# Nanobody replacements against a Bdellovibrionales 2Fe-2S ferredoxin-type domain-containing protein

Target sequence: MPKVIIPQKNMTLDVEVGSNLMQVLLQAGLPVASSCDGDGICSMCRMKISGDVNPPELYEMDSLKRNKCEEGDRLSCQISITQDITVHTKYW

Starting nanobody, numbered sequentially along the chain: DVQLQASGGGSVQAGGSLRLSCVASQNIFSTARSGWYRQVPGSQRERVALIVNNIKVYAGSVEGRFTISRDNAKNSIYLQMNNLKPEDSAVYYCRAEDDSEYWGQGTQVTVSS

Co-folded model of the target and the binder:
């Protein structure tokens, strides 16, 4: 099972392949904000991700630019987990 | 009115293993956020391991050494604790949460160096 490593919270999650990153973080009790319910329109779920993940679609890239997110930010609601990843946010 | 009963604690030497069990009076672990916490006197309870649906959550300090599991047919969750260290010494509590929060009475784990 792929792992989500969360150094800021000293936590590791074992998740099923294909799990949505925002959803598994919320189920683990971590605060991930969203005003768009994970549709990729806002950027409140933004975070840095180390590891192999799906590439961003054009609408995610547009949302990141529109919301002036930092270089390398991803929207956790748009991430499908297939490999071990490490995540970091400025809002934890 | 759900009751949880934790057991399986004891004294072991460092490097040893223990298996904790928590039995519920009703079938609650299939739907509840469930897991294990531990507390050393004078400190707050800390989360050790949690199981939510198919997600298992571990504190970094126990990752790779402890394994949480669930057996819904026995209304039970378990904590397999391997390669125990003195810093793992604590009272271990099981917890289940749905609309309400339920705690077991705790089971003492003591690890000697």
């Amino acid at each position: 099972m792929p792992k989500v490593i969360i150094p800021q919270k000293n936590m590791t999650l074992d998740v099923e392949v294909g799990s949505n990153l925002m959803q598994v973080l919320l189920q683990a009790g971590l605060p991930v904000a969203s005003s768009c319910d994970g549709d990729g329109i806002c950027s409140m779920c933004r975070m840095k991700i180390s590891g192999d993940v799906n590439p961003p679609e054009l609408y995610e890239m547009d949302s990141l630019k529109r919301n002036k997110c930092e270089e390398g930010d991803r929207l956790s609601c748009q991430i499908s987990i297939t490999q071990d990843i490490t995540v970091h946010t400025k809002y934890w | 009115d759900v009751q949880l009963q934790a057991s399986g604690g004891g004294s072991v030497q460092a490097g040893g293993s223990l298996r904790l069990s928590c039995v519920a009076s009703q079938n609650i672990f299939s739907t509840a956020r469930s897991g294990w916490y531990r507390q050393v006197p004078g400190s707050q309870r800390e989360r050790v391991a949690l199981i939510v649906n198919n997600i298992k959550v571990y504190a970094g300090s126990v990752e790779g050494r402890f394994t949480i599991s669930r057996d819904n047919a026995k209304n039970s969750i378990y904590l397999q604790m391997n390669n125990l260290k003195p810093e793992d010494s604590a009272v271990y509590y099981c917890r289940a949460e749905d609309d309400s929060e339920y705690w077991g009475q705790g089971t003492q784990v003591t690890v000697s160096s």

All structures and binding effects here are model predictions, and experiments could show something different.

## Step 1: I55->Y

Binder I55, in CDR2, rests against target V15, V24 and Q27. The predicted verdict on I55->Y: probably a much worse binder.

The model cannot place the variant reliably. A large, hydroxyl-bearing ring likely does not fit this mostly nonpolar site.

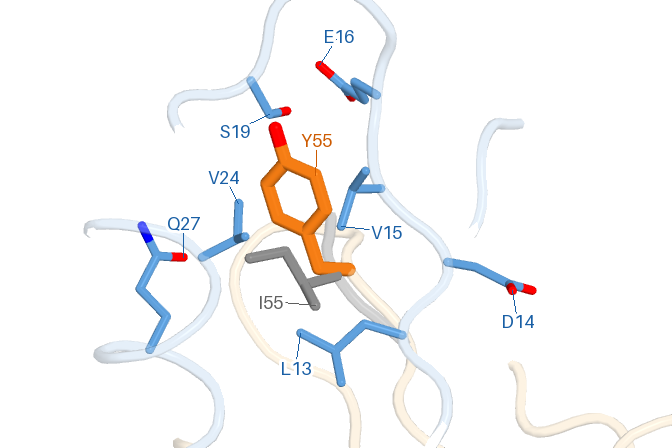
I55->Y overlaid on the earlier pose near target V15, V24 and Q27, with the old side chain gray, the new one orange and target residues blue. Here and below, any dashes link polar atoms that lie close in one sampled model; a bond that most other predictions lack is treated as absent in the text.

## Step 2: V52->S

Binder V52, in CDR2, only grazes target Q27. For V52->S, the consequence is that predicted binding worsens.

No dependable pose emerges. So light a contact explains little, though valine may help support the loop.

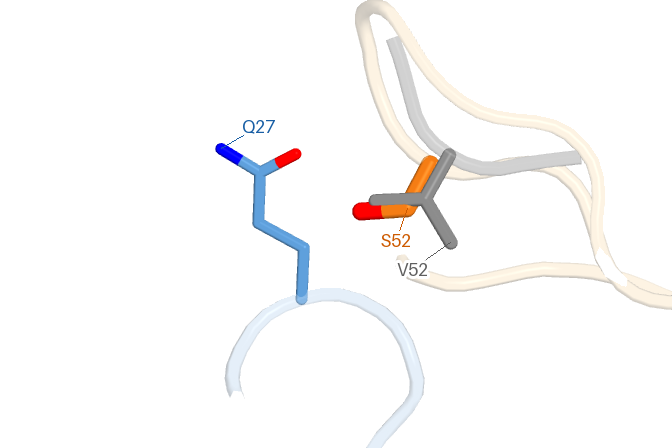
V52->S beside target Q27.

## Step 3: N53->G and N54->D

In CDR2, binder N53 hydrogen-bonds to target Q27, while N54 lies against target E16 and hydrogen-bonds to it. With both replacements in place, the binder is expected to bind far less well.

Its placement is uncertain. Glycine has no side chain to offer Q27, and aspartate could repel E16, but the two effects cannot be separated here.

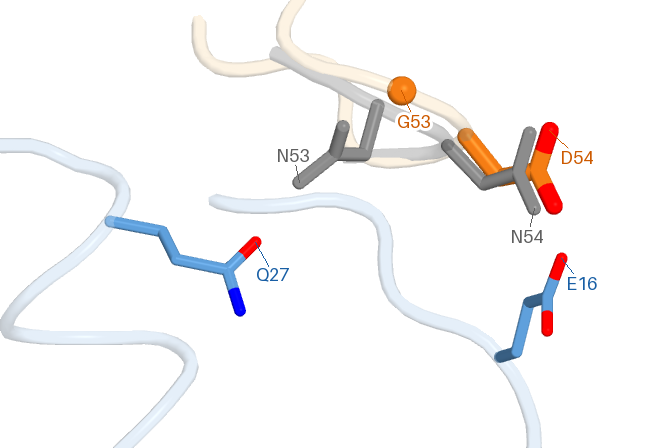
N53->G and N54->D overlaid on the earlier pose, with target E16 and Q27.

## Step 4: Y58->R

Binder Y58, in CDR2, forms a backbone-to-backbone hydrogen bond with T12 on a target strand. The prediction for Y58->R: probably a worse binder.

The model finds no convincing arrangement. Arginine could make the same backbone bond, so that contact does not explain the decline.

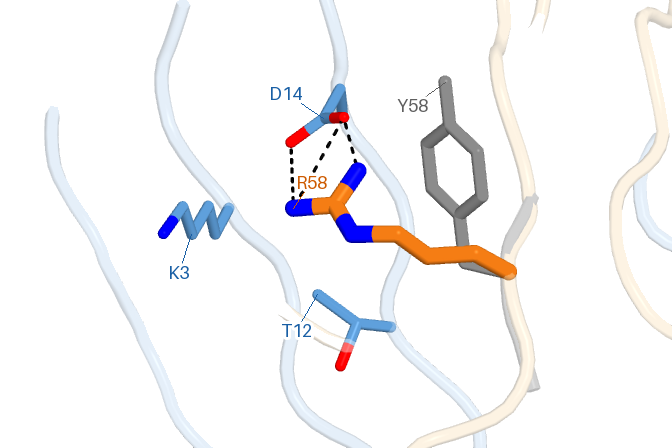
Y58->R near target K3, T12 and D14.

## Step 5: R33->A

Binder R33, in CDR1, hydrogen-bonds to the backbone of target Q27. As for the effect of R33->A, modelled binding worsens sharply.

The pose becomes unreliable. Alanine's side chain has neither the reach nor a donor for this bond, which probably helps anchor the binder on the target helix.

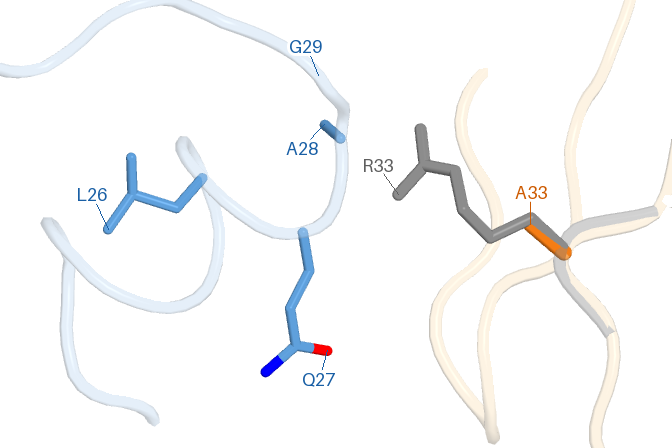
R33->A overlaid on the earlier pose, near target Q27, A28 and G29.

## Step 6: N54->K and I55->V

Binder N54 touches and hydrogen-bonds to target E16, and I55 sits against target V15, V24 and Q27. With this pair in place, the binder is predicted to bind better than the starting design, and it becomes the reference.

K54 stays against E16 and forms a salt bridge with it. V55 keeps all three isoleucine contacts and adds target L13, while binder N53 loses its hydrogen bond to Q27. Charge pairing and a snugger fit could each contribute, and neither replacement is tested alone.

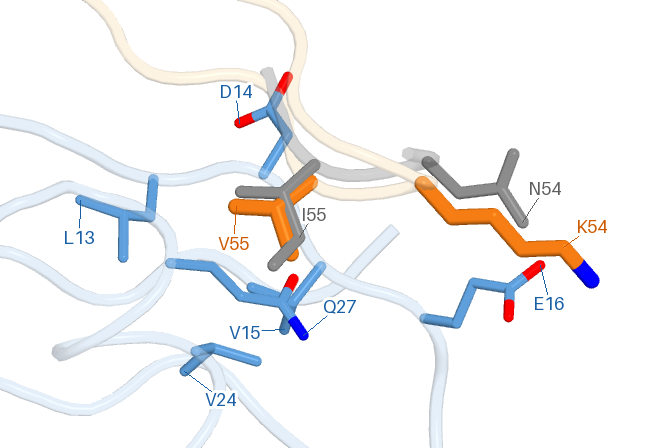
N54->K and I55->V among target L13, V15, E16, V24 and Q27.

## Step 7: V55->H and Y58->W

Binder V55 nestles among target L13, V15, V24 and Q27. Binder Y58 bonds to target T12 through the backbone and, in this reference, also leans on target D14. The computed verdict on the pair: probably a much worse binder.

No trustworthy pose results. A polar ring at 55 may clash as tyrosine seems to, although the bulkier tryptophan at 58 could share responsibility.

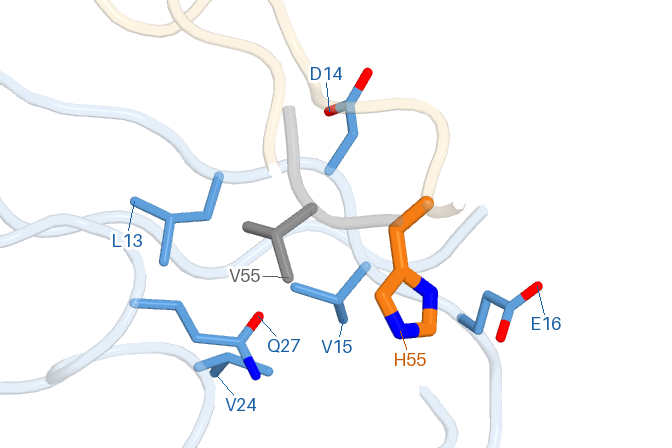
V55->H overlaid on the earlier pose, among target L13, V15, V24 and Q27.

## Step 8: N53->G

Binder N53 now only brushes target Q27. The consequence of N53->G on its own is that predicted binding worsens.

G53 makes no consistent contact with the target. Little contact is lost, so the cost may come from a more flexible CDR2.

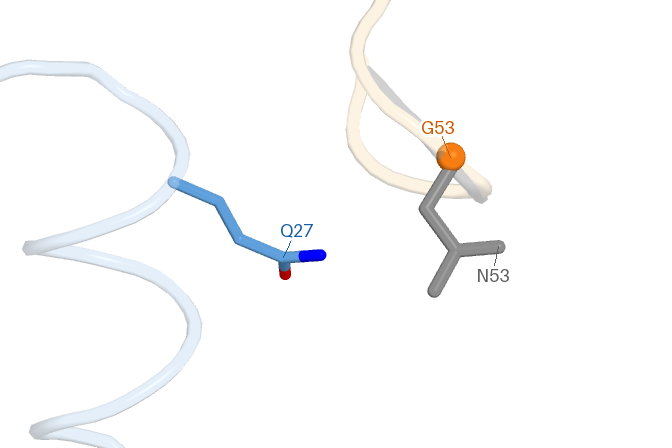
N53->G beside target Q27.

## Step 9: R33->L and Y58->E

Binder R33 bonds to the backbone of target Q27, while Y58 bonds to the backbone of target T12 and touches target D14. With both replaced, the binder is expected to bind much more weakly.

The model does not settle on a placement. Leucine cannot supply arginine's hydrogen bond, and glutamate may repel D14. Either could account for the drop.

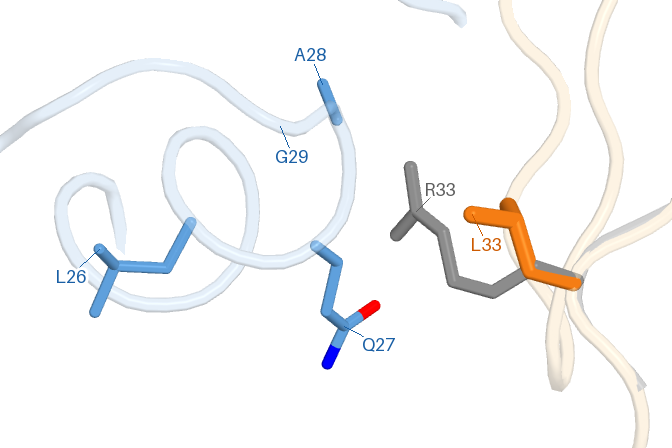
R33->L overlaid on the earlier pose, near target Q27, A28 and G29.

## Step 10: V55->P

Binder V55 fills the space between target L13, V15, V24 and Q27. The prediction for V55->P: probably a far worse binder.

The binding mode is unresolved. Proline is close to valine in size, but it restricts the backbone and lacks an amide hydrogen, so it may distort CDR2.

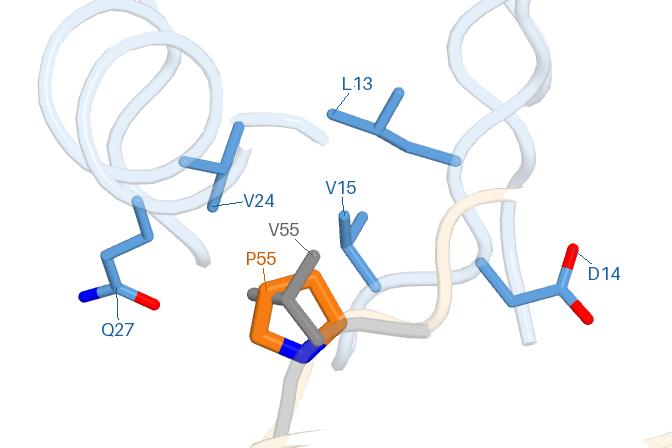
V55->P overlaid on the earlier pose, among target L13, V15, V24 and Q27.

## Step 11: K56->I

Binder K56, in CDR2, shares a backbone-to-backbone hydrogen bond with target D14. Turning to the effect of K56->I, predicted binding improves, and the variant becomes the reference.

I56 keeps that bond and adds nothing new, so the contacts do not explain the gain. Isoleucine favors an extended backbone and may steady the pairing with the target strand.

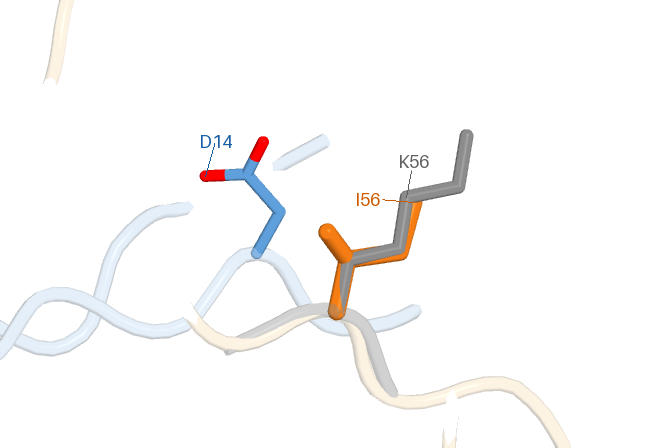
K56->I beside target D14.

## Step 12: V55->L and Y58->L

In the new reference, binder V55 contacts target V15, V24 and Q27, and Y58 keeps its backbone bond to target T12. With leucine at both positions, the binder is predicted to bind far less well.

It has no well-defined pose. Leucine is nonpolar but branches farther from the backbone than valine or isoleucine, so shape may matter at 55. Losing the ring at 58 could also contribute.

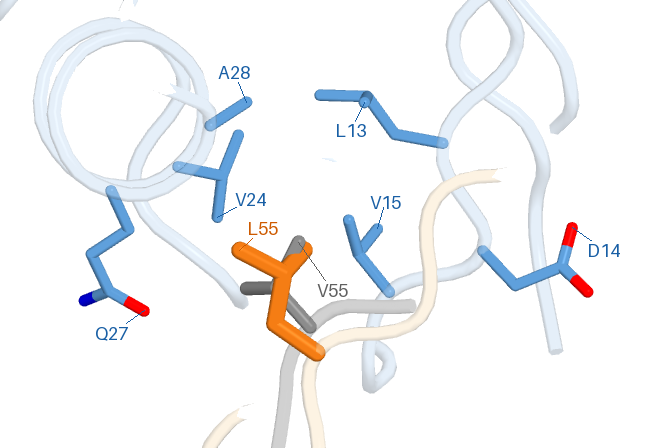
V55->L overlaid on the earlier pose, near target V15, V24 and Q27.

## Step 13: R33->F and I56->V

Binder R33 hydrogen-bonds to the backbone of target Q27, and the backbone of I56 pairs with target D14. The modelled verdict on the two replacements: probably a much worse binder.

Placement is again doubtful. Phenylalanine cannot make arginine's bond, whereas valine could keep the backbone pairing. That suggests position 33 as the cause, though I56->V is not tested separately.

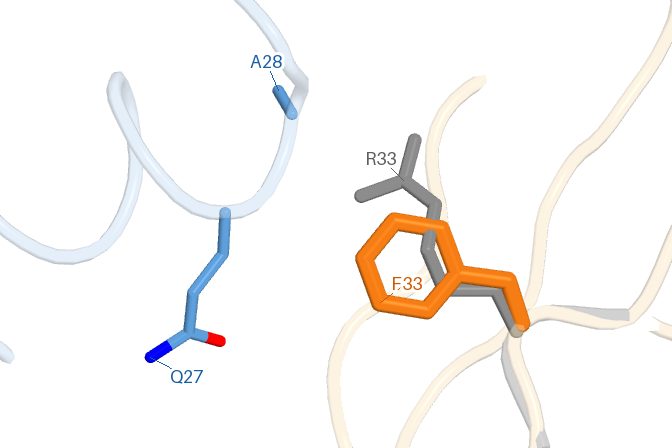
R33->F overlaid on the earlier pose, near target Q27 and A28.

## Step 14: N53->F

Binder N53 makes only glancing contact with target Q27. The consequence of N53->F is that computed binding worsens greatly.

No credible pose is found. Since both glycine and phenylalanine fare worse, asparagine may help shape the loop in a way its target contacts do not reveal.

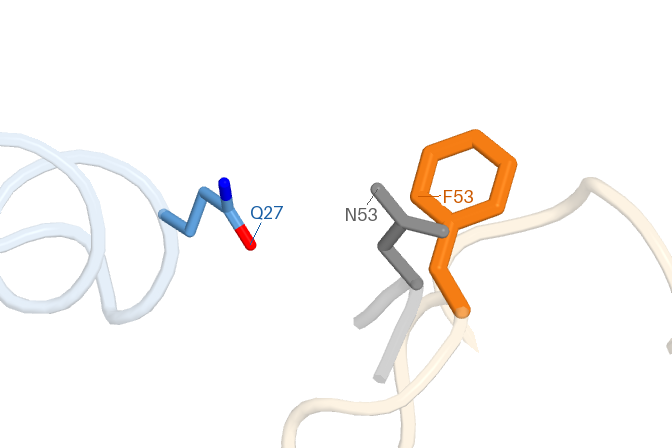
N53->F overlaid on the earlier pose, beside target Q27.

## Step 15: A59->W

Binder A59, at the end of CDR2, just skims target N10. With A59->W in place, the binder is expected to bind better, and this becomes the reference.

W59 lies against target M11. The broad indole ring probably covers nonpolar methionine surface that alanine cannot reach.

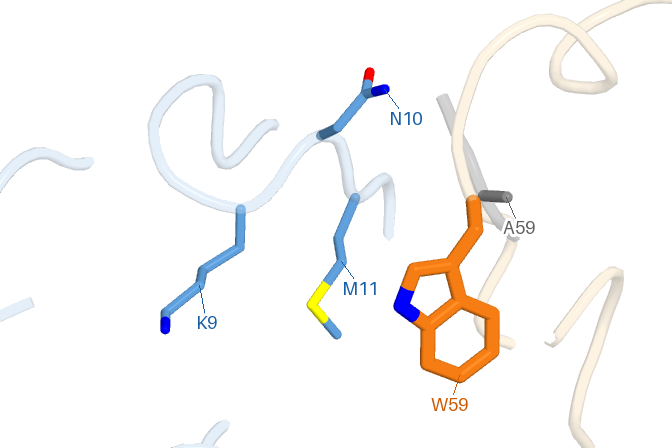
A59->W near target K9, N10 and M11.

## Step 16: V55->A

Binder V55 is seated against target L13, V15, V24 and Q27. The prediction for V55->A: probably a far worse binder.

A55 makes only faint contact with target D14 and V15. Removing two methyl groups likely leaves the nonpolar site underfilled.

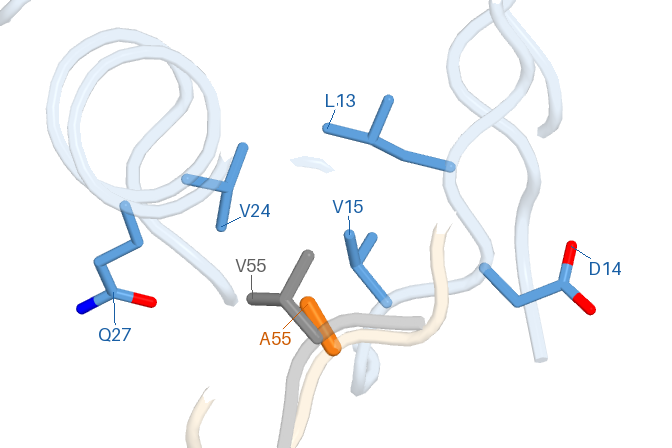
V55->A among target L13, D14, V15, V24 and Q27.

## Step 17: V55->A and Y58->F

Binder V55 contacts target L13, V15, V24 and Q27, and Y58 has its backbone bond to target T12. As for the effect of this pair, predicted binding worsens sharply against the reference.

The model cannot position the variant with confidence. V55->A alone already carries a large penalty, so little can be learned about phenylalanine at 58 except that it does not rescue the design.

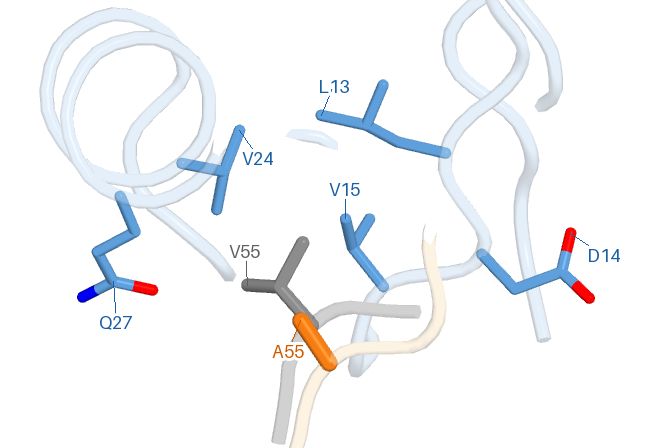
V55->A near target L13, V15, V24 and Q27.

## Step 18: V52->H and V57->H

In CDR2, binder V52 now presses against target Q27, and V57 against target L13 and A28. With both histidines in place, the binder is predicted to bind much more weakly.

No reliable pose remains. The larger, polar rings probably fit poorly where compact valines meet the target, but their separate effects are unknown.

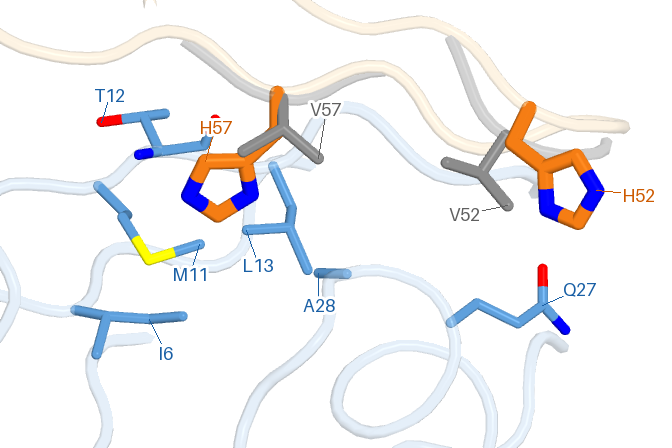
V52->H and V57->H overlaid on the earlier pose, near target L13, Q27 and A28.

## Step 19: V57->A and Y58->E

Binder V57 rests on target L13 and A28, and the backbone of Y58 bonds to target T12. The computed verdict on the pair: probably a much worse binder.

A57 only brushes target M11, T12 and L13. E58 keeps the backbone bond but brings its negative charge close to target D14. Binder framework residue E63 also loses its salt bridge with target K3 and its contact with T12. Weaker packing and charge repulsion likely both play a part.

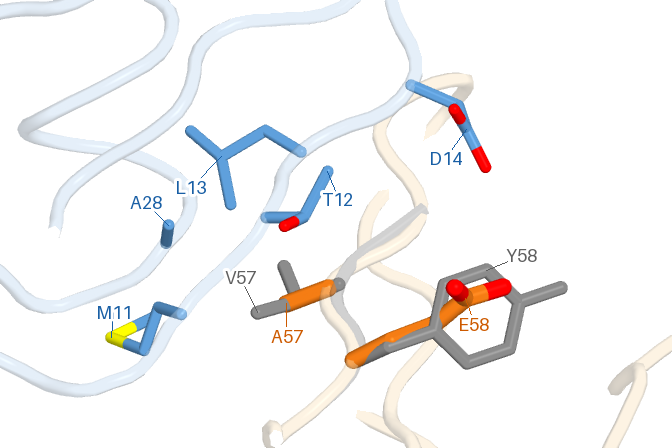
V57->A and Y58->E near target M11, T12, L13, D14 and A28.

## Resulting design

The best design is the reference from step 15, carrying N54->K, I55->V, K56->I and A59->W. It is predicted to bind far better than the starting nanobody, and its interface is modelled with confidence.

Final sequence: DVQLQASGGGSVQAGGSLRLSCVASQNIFSTARSGWYRQVPGSQRERVALIVNKVIVYWGSVEGRFTISRDNAKNSIYLQMNNLKPEDSAVYYCRAEDDSEYWGQGTQVTVSS

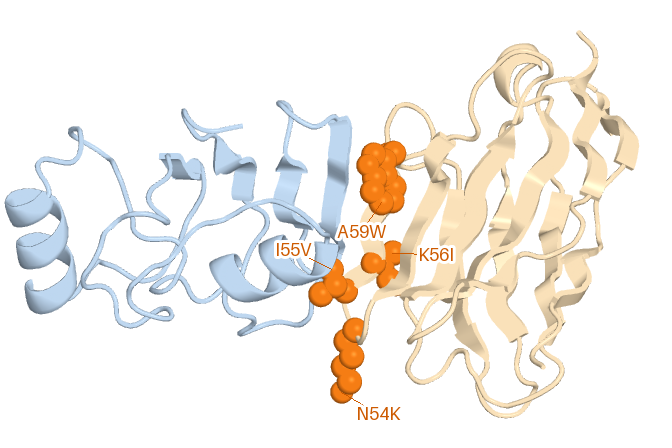
The whole final complex, with the target pale blue, the binder pale orange and side chains that differ from the start as orange spheres.

## What the predictions favor against this target

The predictions favor a binder that runs alongside the target strand, with backbone hydrogen bonds from binder positions 56, 58 and 60 to target D14, T12 and N10. Isoleucine is preferred to lysine at 56. Tyrosine is the safest choice at 58, although only arginine is tested there alone.

Between that strand and the helix, the target favors compact nonpolar side chains. Binder position 55, facing target L13, V15, V24 and Q27, does best with the beta-branched valine or isoleucine. Binder V57 covers target L13 and A28, and V52 meets target Q27. Bulk pays off at binder position 59, where tryptophan reaches target M11.

The favored polar contacts are binder R33 to the backbone of target Q27, binder K54 to target E16, and binder E63 to target K3. The support for K54 comes from a paired replacement, and E63 is never varied. Binder N53 is worth keeping despite its slight contact.

The predictions argue against replacing binder R33, against rings, proline or alanine at 55, and against serine at 52. Less certainly, because the evidence comes from pairs, they also disfavor leucine at 55, histidine or alanine at 57, and acidic residues at 54 or 58, close to target E16 and D14.